# Side-chain swaps in an antibody Fv against KhpA

The target is the RNA-binding protein KhpA: MKSLVEHIAKALVDEPDEVLVTEQQEGDTLSITLYVHPSDVGKVIGKQGRTAKAMRSLVYAAAVPEHKRVRLDIVD

The starting antibody Fv is: VH: QVQLQESGPGLVKPSQTLSLTCSFSGFSLDDDGVGVGWIRQPSGKGLEWLAHIDDFGDKSYNPSLKSRLTISKDTSKNQVSLKITSVTAADTAVYFCARLIRNRHYFDSWGQGTLVTVSS VL: DIQMTQSTSSLSASVGDRVTITCRASQSIYFLLNWYQQKPGKAVKLLIYWANRLQSGVPSRFSGSGSGTDYTLTISSLQQEDFATYFCQQGYNLPYTFGQGTKLEIK

Predicted starting complex, target first:
């Protein structure tokens, strides 16, 4: 999960060296947090949130074979 | 204005269950991206994170105490509770509750703490 | 578990001094390091989050720096109200862990 989100985010942003992705197991949920430079937040969210929705869909789809609950948060 | 206040028994006998309540105002556990956590401090010592519960109801416990801890919330009352079973003198501490900013991993508002003493 | 070490337990300084408090993690926590201030009889106060970001309402004389394993809190010109105990906390992995604290005392 982490490397998938990291790879996608680095391809979208102007400051790829400021990308950090963390994973924490919080109860039954794997919490994934994406940190980007503030100037890049719009690039990761996308118009009307379409890019963020696509990333969440990919993360959720990757979790189905492992029967895991996942959450993706994008922060600056 | 965010405020949190701890309440507890003050004195607990060894082997009993310690029950703590955090009452808070200025936010709700229905709000996105928040949680409430418990941190304790034995006299003259550092801080130890115990547990937190978030806006989704997910619970996280310090593994060093995991079998003894139970955290729960009552969102309608703006309360979070912590129980610690089978207490010993090592559980004597000031207990704090604090608001967790879940996706940023810090505690931005704290209560003043409540002293709990485990003594016979 | 990630151990957080504040090698100095007590530090004496005078009003107006520049003060630096250090914190070391047992492994990289990247930038997910927070600083708190504790005074007797008062709620603990968040000062700095994510290594170098100043919390709202905190005076600009407080600053943070560091990355990886080594972090510092700096007070550029010490004020009377700054005499307190300071804790670092890592937010990278559960369990969240704190340094042992550094008590800043009047010289």
């Amino acid at each position: 999960m982490k490397s998938l989100v990291e790879h996608i985010a680095k391809a979208l942003v102007d400051e790829p060296d400021e990308v950090l992705v963390t994973e924490q197991q919080e109860g039954d949920t794997l919490s994934i947090t994406l940190y980007v430079h503030p100037s890049d937040v719009g690039k990761v969210i996308g118009k009307q949130g379409r890019t963020a929705k696509a990333m969440r869909s990919l993360v959720y789809a990757a979790a189905v074979p492992e029967h895991k609950r996942v959450r993706l948060d994008i922060v600056d | 204005q965010v405020q949190l206040q701890e309440s507890g028994p003050g004195l607990v006998k060894p082997s009993q269950t310690l029950s703590l309540t955090c009452s808070f105002s200025g936010f709700s556990l229905d709000d996105d991206g928040v949680g409430v956590g418990w941190i304790r401090q034995p006299s003259g010592k550092g801080l130890e994170w115990l547990a937190h519960i978030d806006d989704f109801g997910d619970k996280s416990y310090n593994p060093s105490l995991k079998s003894r801890l139970t955290i729960s919330k009552d969102t309608s009352k703006n309360q979070v509770s912590l129980k610690i079973t089978s207490v010993t003198a090592a559980d004597t501490a000031v207990y704090f509750c604090a608001r967790l900013i879940r996706n940023r991993h810090y505690f931005d508002s704290w209560g003043q703490g409540t002293l709990v003493t485990v003594s016979s | 578990d990630i151990q957080m070490t504040q090698s100095t337990s007590s530090l004496s300084a005078s009003v107006g001094d520049r003060v630096t408090i250090t914190c070391r993690a047992s492994q990289s926590i990247y930038f997910l390091l927070n600083w708190y201030q504790q005074k007797p009889g008062k709620a603990v106060k968040l000062l700095i989050y994510w290594a170098n970001r100043l919390q709202s309402g905190v005076p600009s004389r407080f600053s943070g720096s560091g990355s990886g394993t080594d972090y510092t809190l700096t007070i550029s010109s010490l004020q009377q109200e700054d005499f307190a105990t300071y804790f670092c906390q890592q937010g990278y992995n559960l369990p969240y862990t704190f340094g042992q604290g550094t008590k800043l005392e009047i010289k």

The site covers target strands bearing Leu20, Gln24, Tyr35, Arg71, Asp73 and Val75, plus adjoining loops. The heavy chain mainly meets the charged residues, while the light chain covers Leu20, Gln24 and Tyr35.

Binder residues are marked heavy or light, and unmarked residues belong to the target. Numbering is sequential along each chain. All structures and outcomes are computed predictions, not measurements. Each trial modifies the incumbent, the best design so far, and is compared with it.

## 1. Heavy Arg102Asn

Heavy Arg102, in CDR-H3, forms a salt bridge with Asp73 and lies against Arg71 despite their like charge. The variant is predicted to bind far less tightly than the incumbent. It cannot be placed reliably on the target, but a short, neutral amide presumably cannot replace the charge pairing.

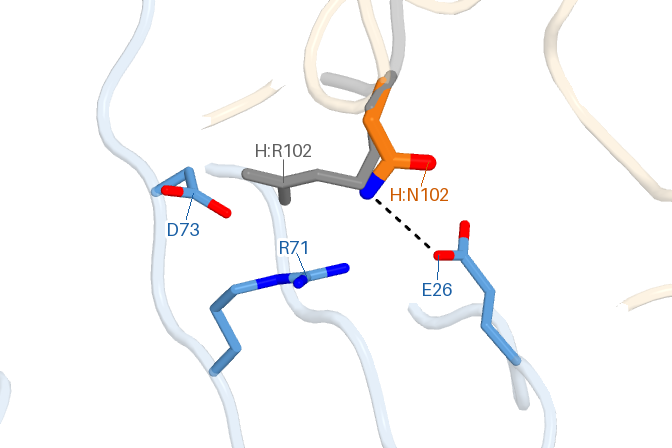
Heavy Arg102Asn is shown with Glu26, Arg71 and Asp73, with the old side chain gray, the new one orange and target residues blue. The close-ups each come from a single predicted structure, whose polar contacts are dashed; the discussion ignores those that don't recur across predictions.

## 2. Heavy Asn103Trp and light Gly91Gln

Heavy Asn103 rests against Asp73 and Val75, and the backbone of light Gly91, in CDR-L3, hydrogen-bonds to Gln24. The pair gives a predicted loss of affinity. The binding geometry is uncertain; added bulk may crowd the interface, but neither swap can be singled out.

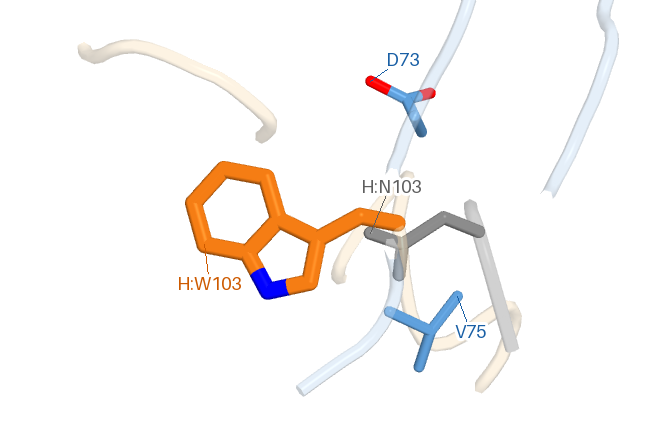
Heavy Asn103Trp is shown with Asp73 and Val75.

## 3. Heavy His105Lys

Heavy His105, in CDR-H3, hydrogen-bonds to Tyr35. Following the swap, the modelled complex is far more stable, and the variant becomes the incumbent. The lysine lies along Gln24 and hydrogen-bonds to Thr33, while the backbone of heavy Asn103 now bonds to Tyr35. A long, flexible side chain probably reaches across these strands better than a ring, and its charge may suit nearby Glu26.

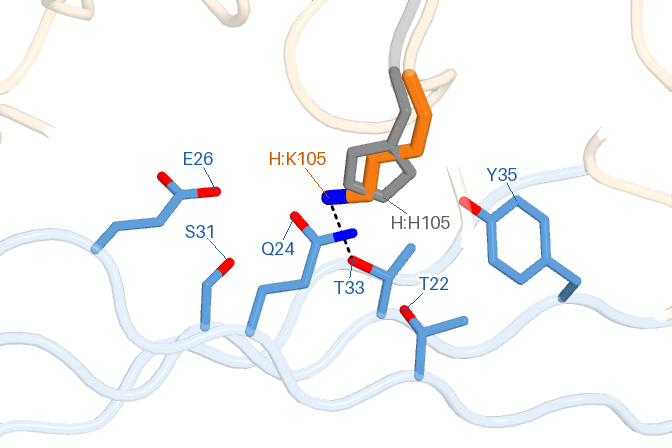
Heavy His105Lys is shown with Gln24, Glu26, Thr33 and Tyr35.

## 4. Heavy Lys105Ser

Heavy Lys105 contacts Gln24 and Thr33. With serine, binding is expected to decrease sharply relative to the incumbent. Serine makes no lasting target contact, and the backbone bonds from heavy Asn103 to Tyr35 and light Gly91 to Gln24 disappear. It is probably too short, and new salt bridges elsewhere do not compensate.

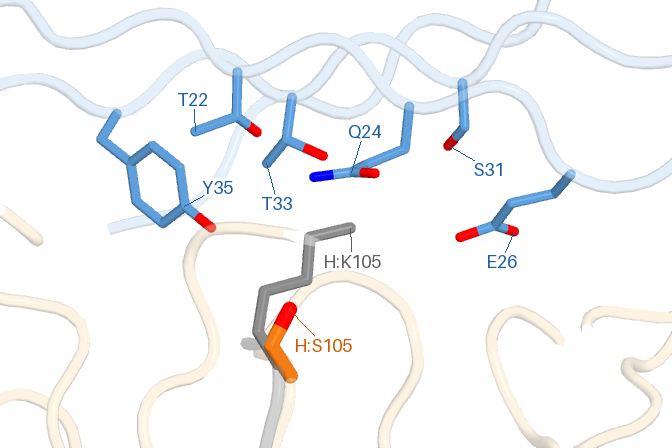
Heavy Lys105Ser is shown with Gln24, Glu26, Thr33 and Tyr35.

## 5. Light Asn93Pro

Light Asn93, in CDR-L3, only grazes Glu23 and Gln24. The swap leaves predicted stability about unchanged, so the incumbent stays. Proline also just brushes Gln24, while neighbouring residues trade hydrogen bonds. Those gains and losses may cancel around a side chain that contributes little.

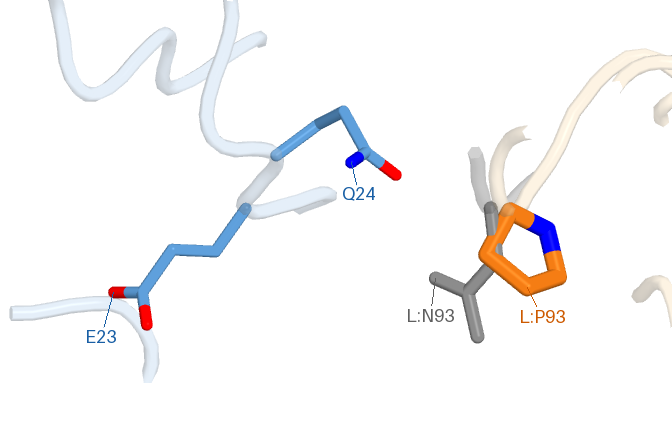
Light Asn93Pro is shown with Glu23 and Gln24.

## 6. Heavy Phe56Tyr and heavy Arg102Leu

Heavy Phe56, in CDR-H2, leans on Arg71, and heavy Arg102 pairs with Asp73. The double variant is predicted to bind less tightly than the incumbent. Tyrosine contacts both Arg69 and Arg71, whereas leucine merely skims Glu26 and Arg71. Losing the Asp73 salt bridge is a plausible cause, in line with trial 1, although the swaps are not separated.

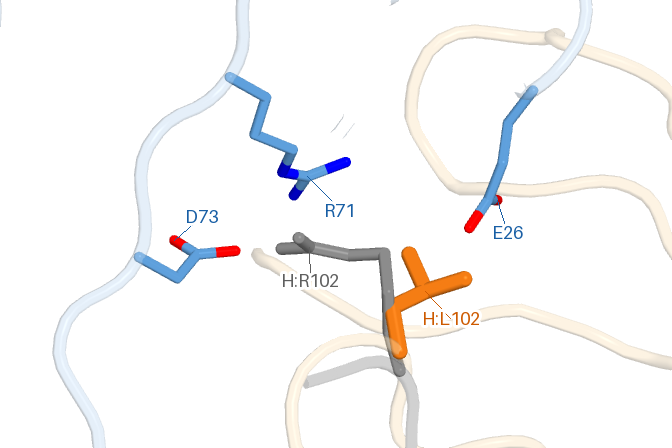
Heavy Arg102Leu is shown with Glu26, Arg71 and Asp73.

## 7. Heavy Phe56Glu and heavy Asn103Thr

Heavy Phe56 contacts Arg71, while heavy Asn103 meets Asp73 and Val75 and bonds to Tyr35 through its backbone. The pair gives a predicted gain in affinity, and both swaps are carried forward. Glutamate forms salt bridges with Arg69 and Arg71, and threonine keeps the Tyr35 bond and the Asp73 contact. An acid plausibly suits this basic patch better than an aromatic ring, but either swap could supply the gain.

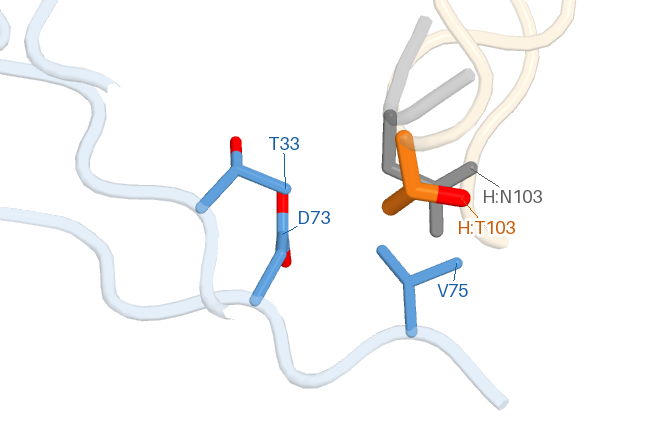
Heavy Asn103Thr is shown with Thr33, Asp73 and Val75.

## 8. Heavy Ser60Phe

Heavy Ser60, in CDR-H2, sits at the fringe of Gln25, Glu26 and Gly27. Following the swap, the modelled complex is less stable. The ring presses against Glu26, and backbone bonds from heavy Lys59 to Gly27 and light Gly91 to Gln24 are lost. Although heavy Lys66 gains a salt bridge with Glu26, the bulk probably disturbs the close approach of the backbones.

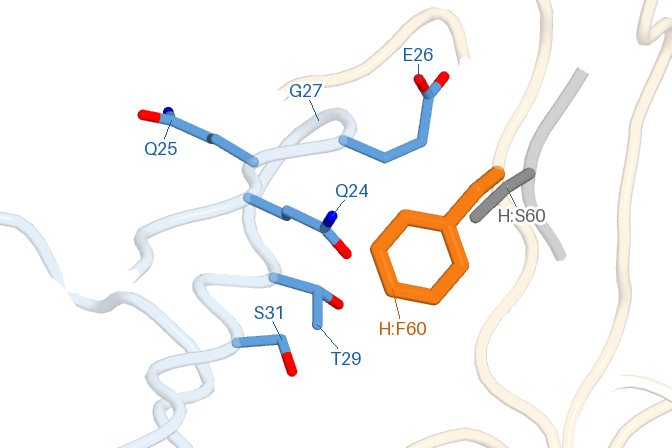
Heavy Ser60Phe is shown with Gln25, Glu26 and Gly27.

## 9. Heavy Arg102Glu

Heavy Arg102 lies against Arg71 and pairs with Asp73. With the charge reversed, binding is expected to decrease greatly. No dependable bound arrangement emerges. Glutamate could in principle favor Arg71, so the result suggests that complementing Asp73 matters more here.

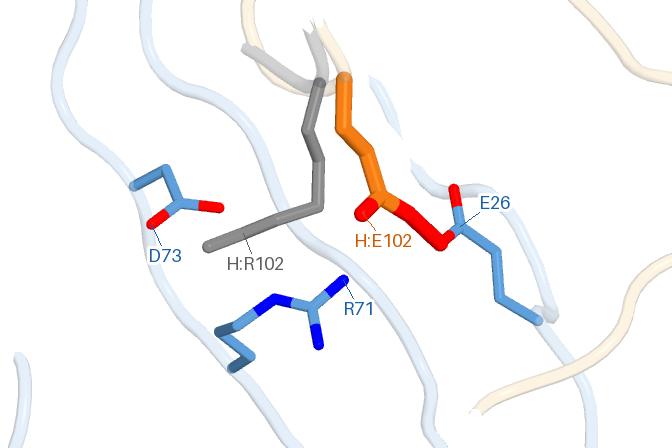
Heavy Arg102Glu is shown with Glu26, Arg71 and Asp73.

## 10. Light Trp50Ile

Light Trp50, in CDR-L2, covers Tyr35 and Val75. The swap strongly destabilizes the predicted complex. Isoleucine reaches only Tyr35, and hydrogen bonds from other binder residues to Gln24, Thr33 and Tyr35 vanish. The broad indole probably both spans this hydrophobic patch and helps seat neighbouring loops.

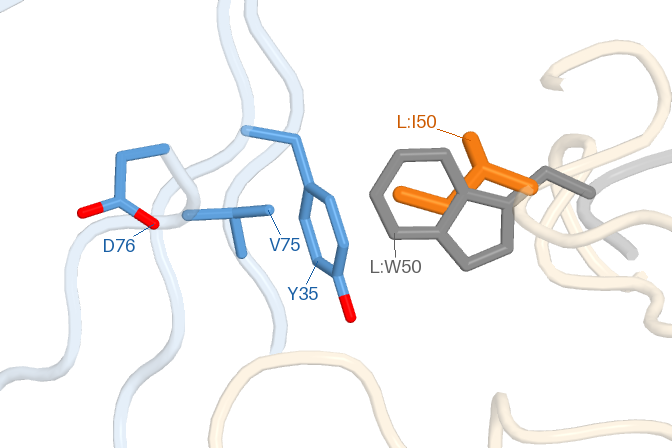
Light Trp50Ile is shown with Tyr35, Val75 and Asp76.

## 11. Light Tyr30Thr

Light Tyr30, in CDR-L1, rests on Leu20. The variant is predicted to bind less tightly than the incumbent. Threonine still meets Leu20 and nothing else shifts, so the contacts do not explain the loss.

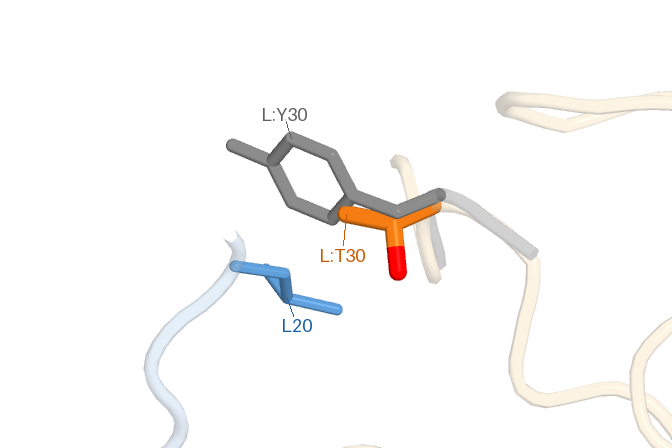
Light Tyr30Thr is shown with Leu20.

## 12. Heavy Arg104Phe

In the incumbent, heavy Arg104 of CDR-H3 makes only glancing contact with Asp76. The swap gives a large predicted loss of affinity. The variant's position on the target is uncertain, and so faint a contact does not account for the effect. The arginine may instead support the loop's shape or complement the nearby negative charge.

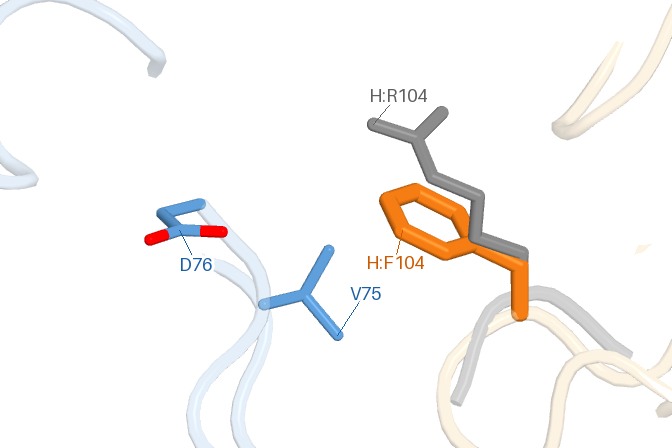
Heavy Arg104Phe is shown with Val75 and Asp76.

## 13. Light Leu32Met

Light Leu32, in CDR-L1, sits against Leu20 and Tyr35. Following the swap, the modelled complex is far less stable. Methionine keeps the same partners, leaving the drop unexplained by contacts. Branched leucine may fit more snugly than a flexible, linear side chain.

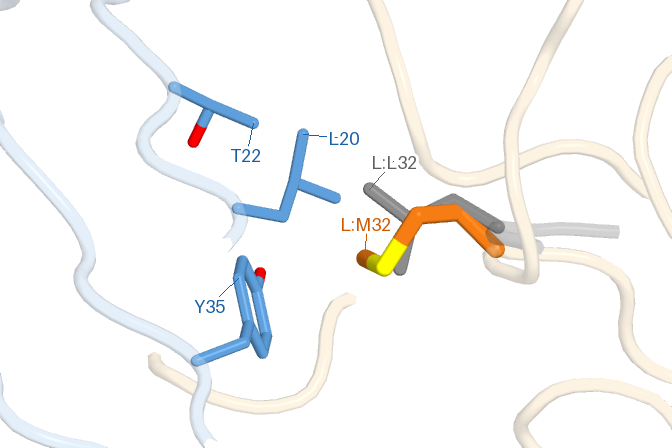
Light Leu32Met is shown with Leu20, Thr22 and Tyr35.

## 14. Light Tyr30Gly

This swap removes the light Tyr30 ring that contacts Leu20. Binding is expected to increase, and the variant becomes the incumbent. Glycine scarcely reaches Leu20, while light Trp50 gains contact with Asp76. Smaller size alone is an unlikely reason, since threonine fares worse than tyrosine. Glycine may allow a backbone shape that tyrosine and especially β-branched threonine resist.

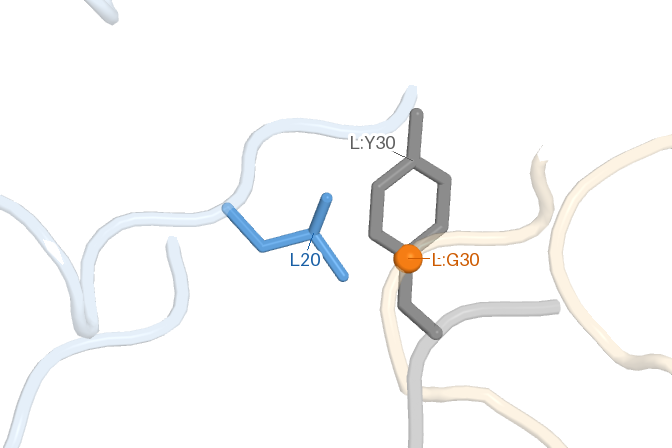
Light Tyr30Gly is shown with Leu20.

## 15. Heavy Asp58Leu

Heavy Asp58, in CDR-H2, touches Glu26, hydrogen-bonds to Thr29 and forms a salt bridge with Arg71. The swap leaves computed stability about the same and is not kept. Leucine makes nonpolar contact with the same residues. That packing, with less negative charge beside Glu26, may offset the lost polar bonds.

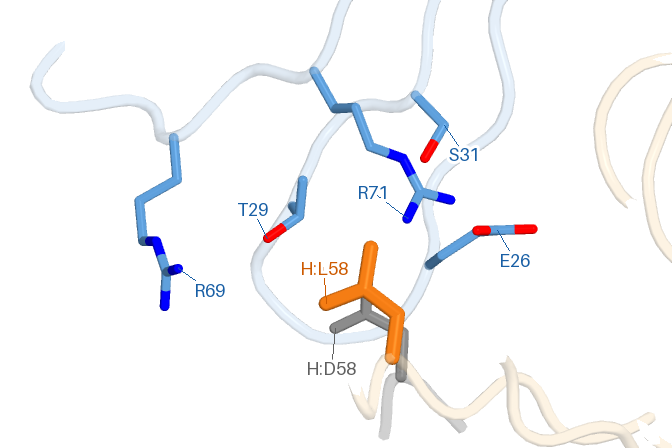
Heavy Asp58Leu is shown with Glu26, Thr29 and Arg71.

## 16. Heavy Thr103Asn and heavy Lys105His

Both swaps restore starting residues. In the incumbent, heavy Thr103 contacts Asp73 and Val75 and bonds to Tyr35 through its backbone, while heavy Lys105 lies along Gln24 and pairs with Glu26. The variant is predicted to bind less tightly. Asparagine keeps the packing but not the backbone bond, and histidine hydrogen-bonds to Thr33 and Tyr35 without the salt bridge. Trial 3 points to the lysine as the likelier cause, though this trial does not isolate it.

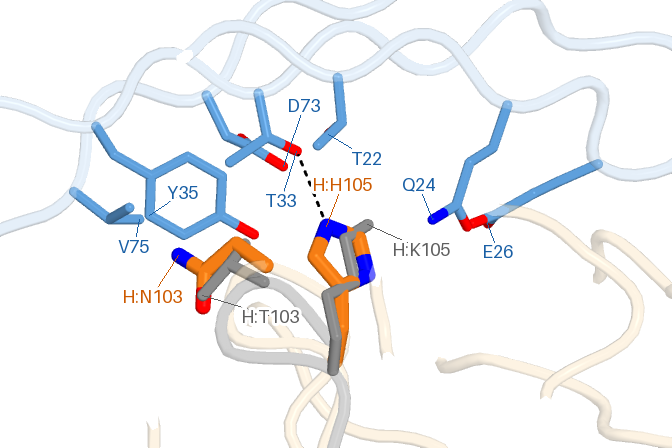
Heavy Thr103Asn and heavy Lys105His are shown with Gln24, Glu26, Thr33, Tyr35, Asp73 and Val75.

## Best design and target preferences

The best design comes from trial 14 and is predicted to bind far more tightly than the start, with a confidently modelled interface. It carries heavy Phe56Glu, heavy Asn103Thr, heavy His105Lys and light Tyr30Gly.

Its sequence is: VH: QVQLQESGPGLVKPSQTLSLTCSFSGFSLDDDGVGVGWIRQPSGKGLEWLAHIDDEGDKSYNPSLKSRLTISKDTSKNQVSLKITSVTAADTAVYFCARLIRTRKYFDSWGQGTLVTVSS VL: DIQMTQSTSSLSASVGDRVTITCRASQSIGFLLNWYQQKPGKAVKLLIYWANRLQSGVPSRFSGSGSGTDYTLTISSLQQEDFATYFCQQGYNLPYTFGQGTKLEIK

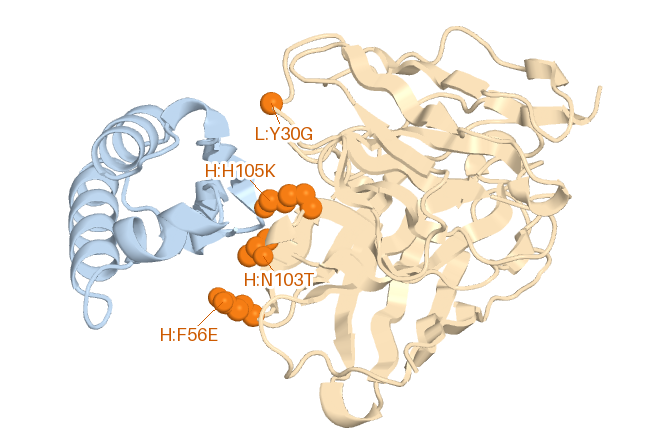
The whole final complex is shown with the target pale blue, the binder pale orange and side chains that differ from the start as orange spheres.

In CDR-H3, the predictions favor long, basic side chains: heavy Arg102 facing Asp73, heavy Lys105 reaching Gln24 and Glu26, and heavy Arg104 despite its sparse contact. They also favor heavy Glu56 near Arg71 together with heavy Thr103, a benefit established only for the pair. In the light chain, they favor the broad ring of light Trp50 and the branched light Leu32 over the Leu20, Tyr35 and Val75 patch, with glycine at light position 30.

Proline at light position 93 and leucine at heavy position 58 are tolerated without gain. The predictions disfavor removing or reversing the positive charges of CDR-H3, shrinking light Trp50, and placing methionine at light position 32 or threonine at light position 30. They also disfavor added bulk at heavy position 60, or jointly at heavy position 103 and light position 91, where the binder's backbone runs close to the target.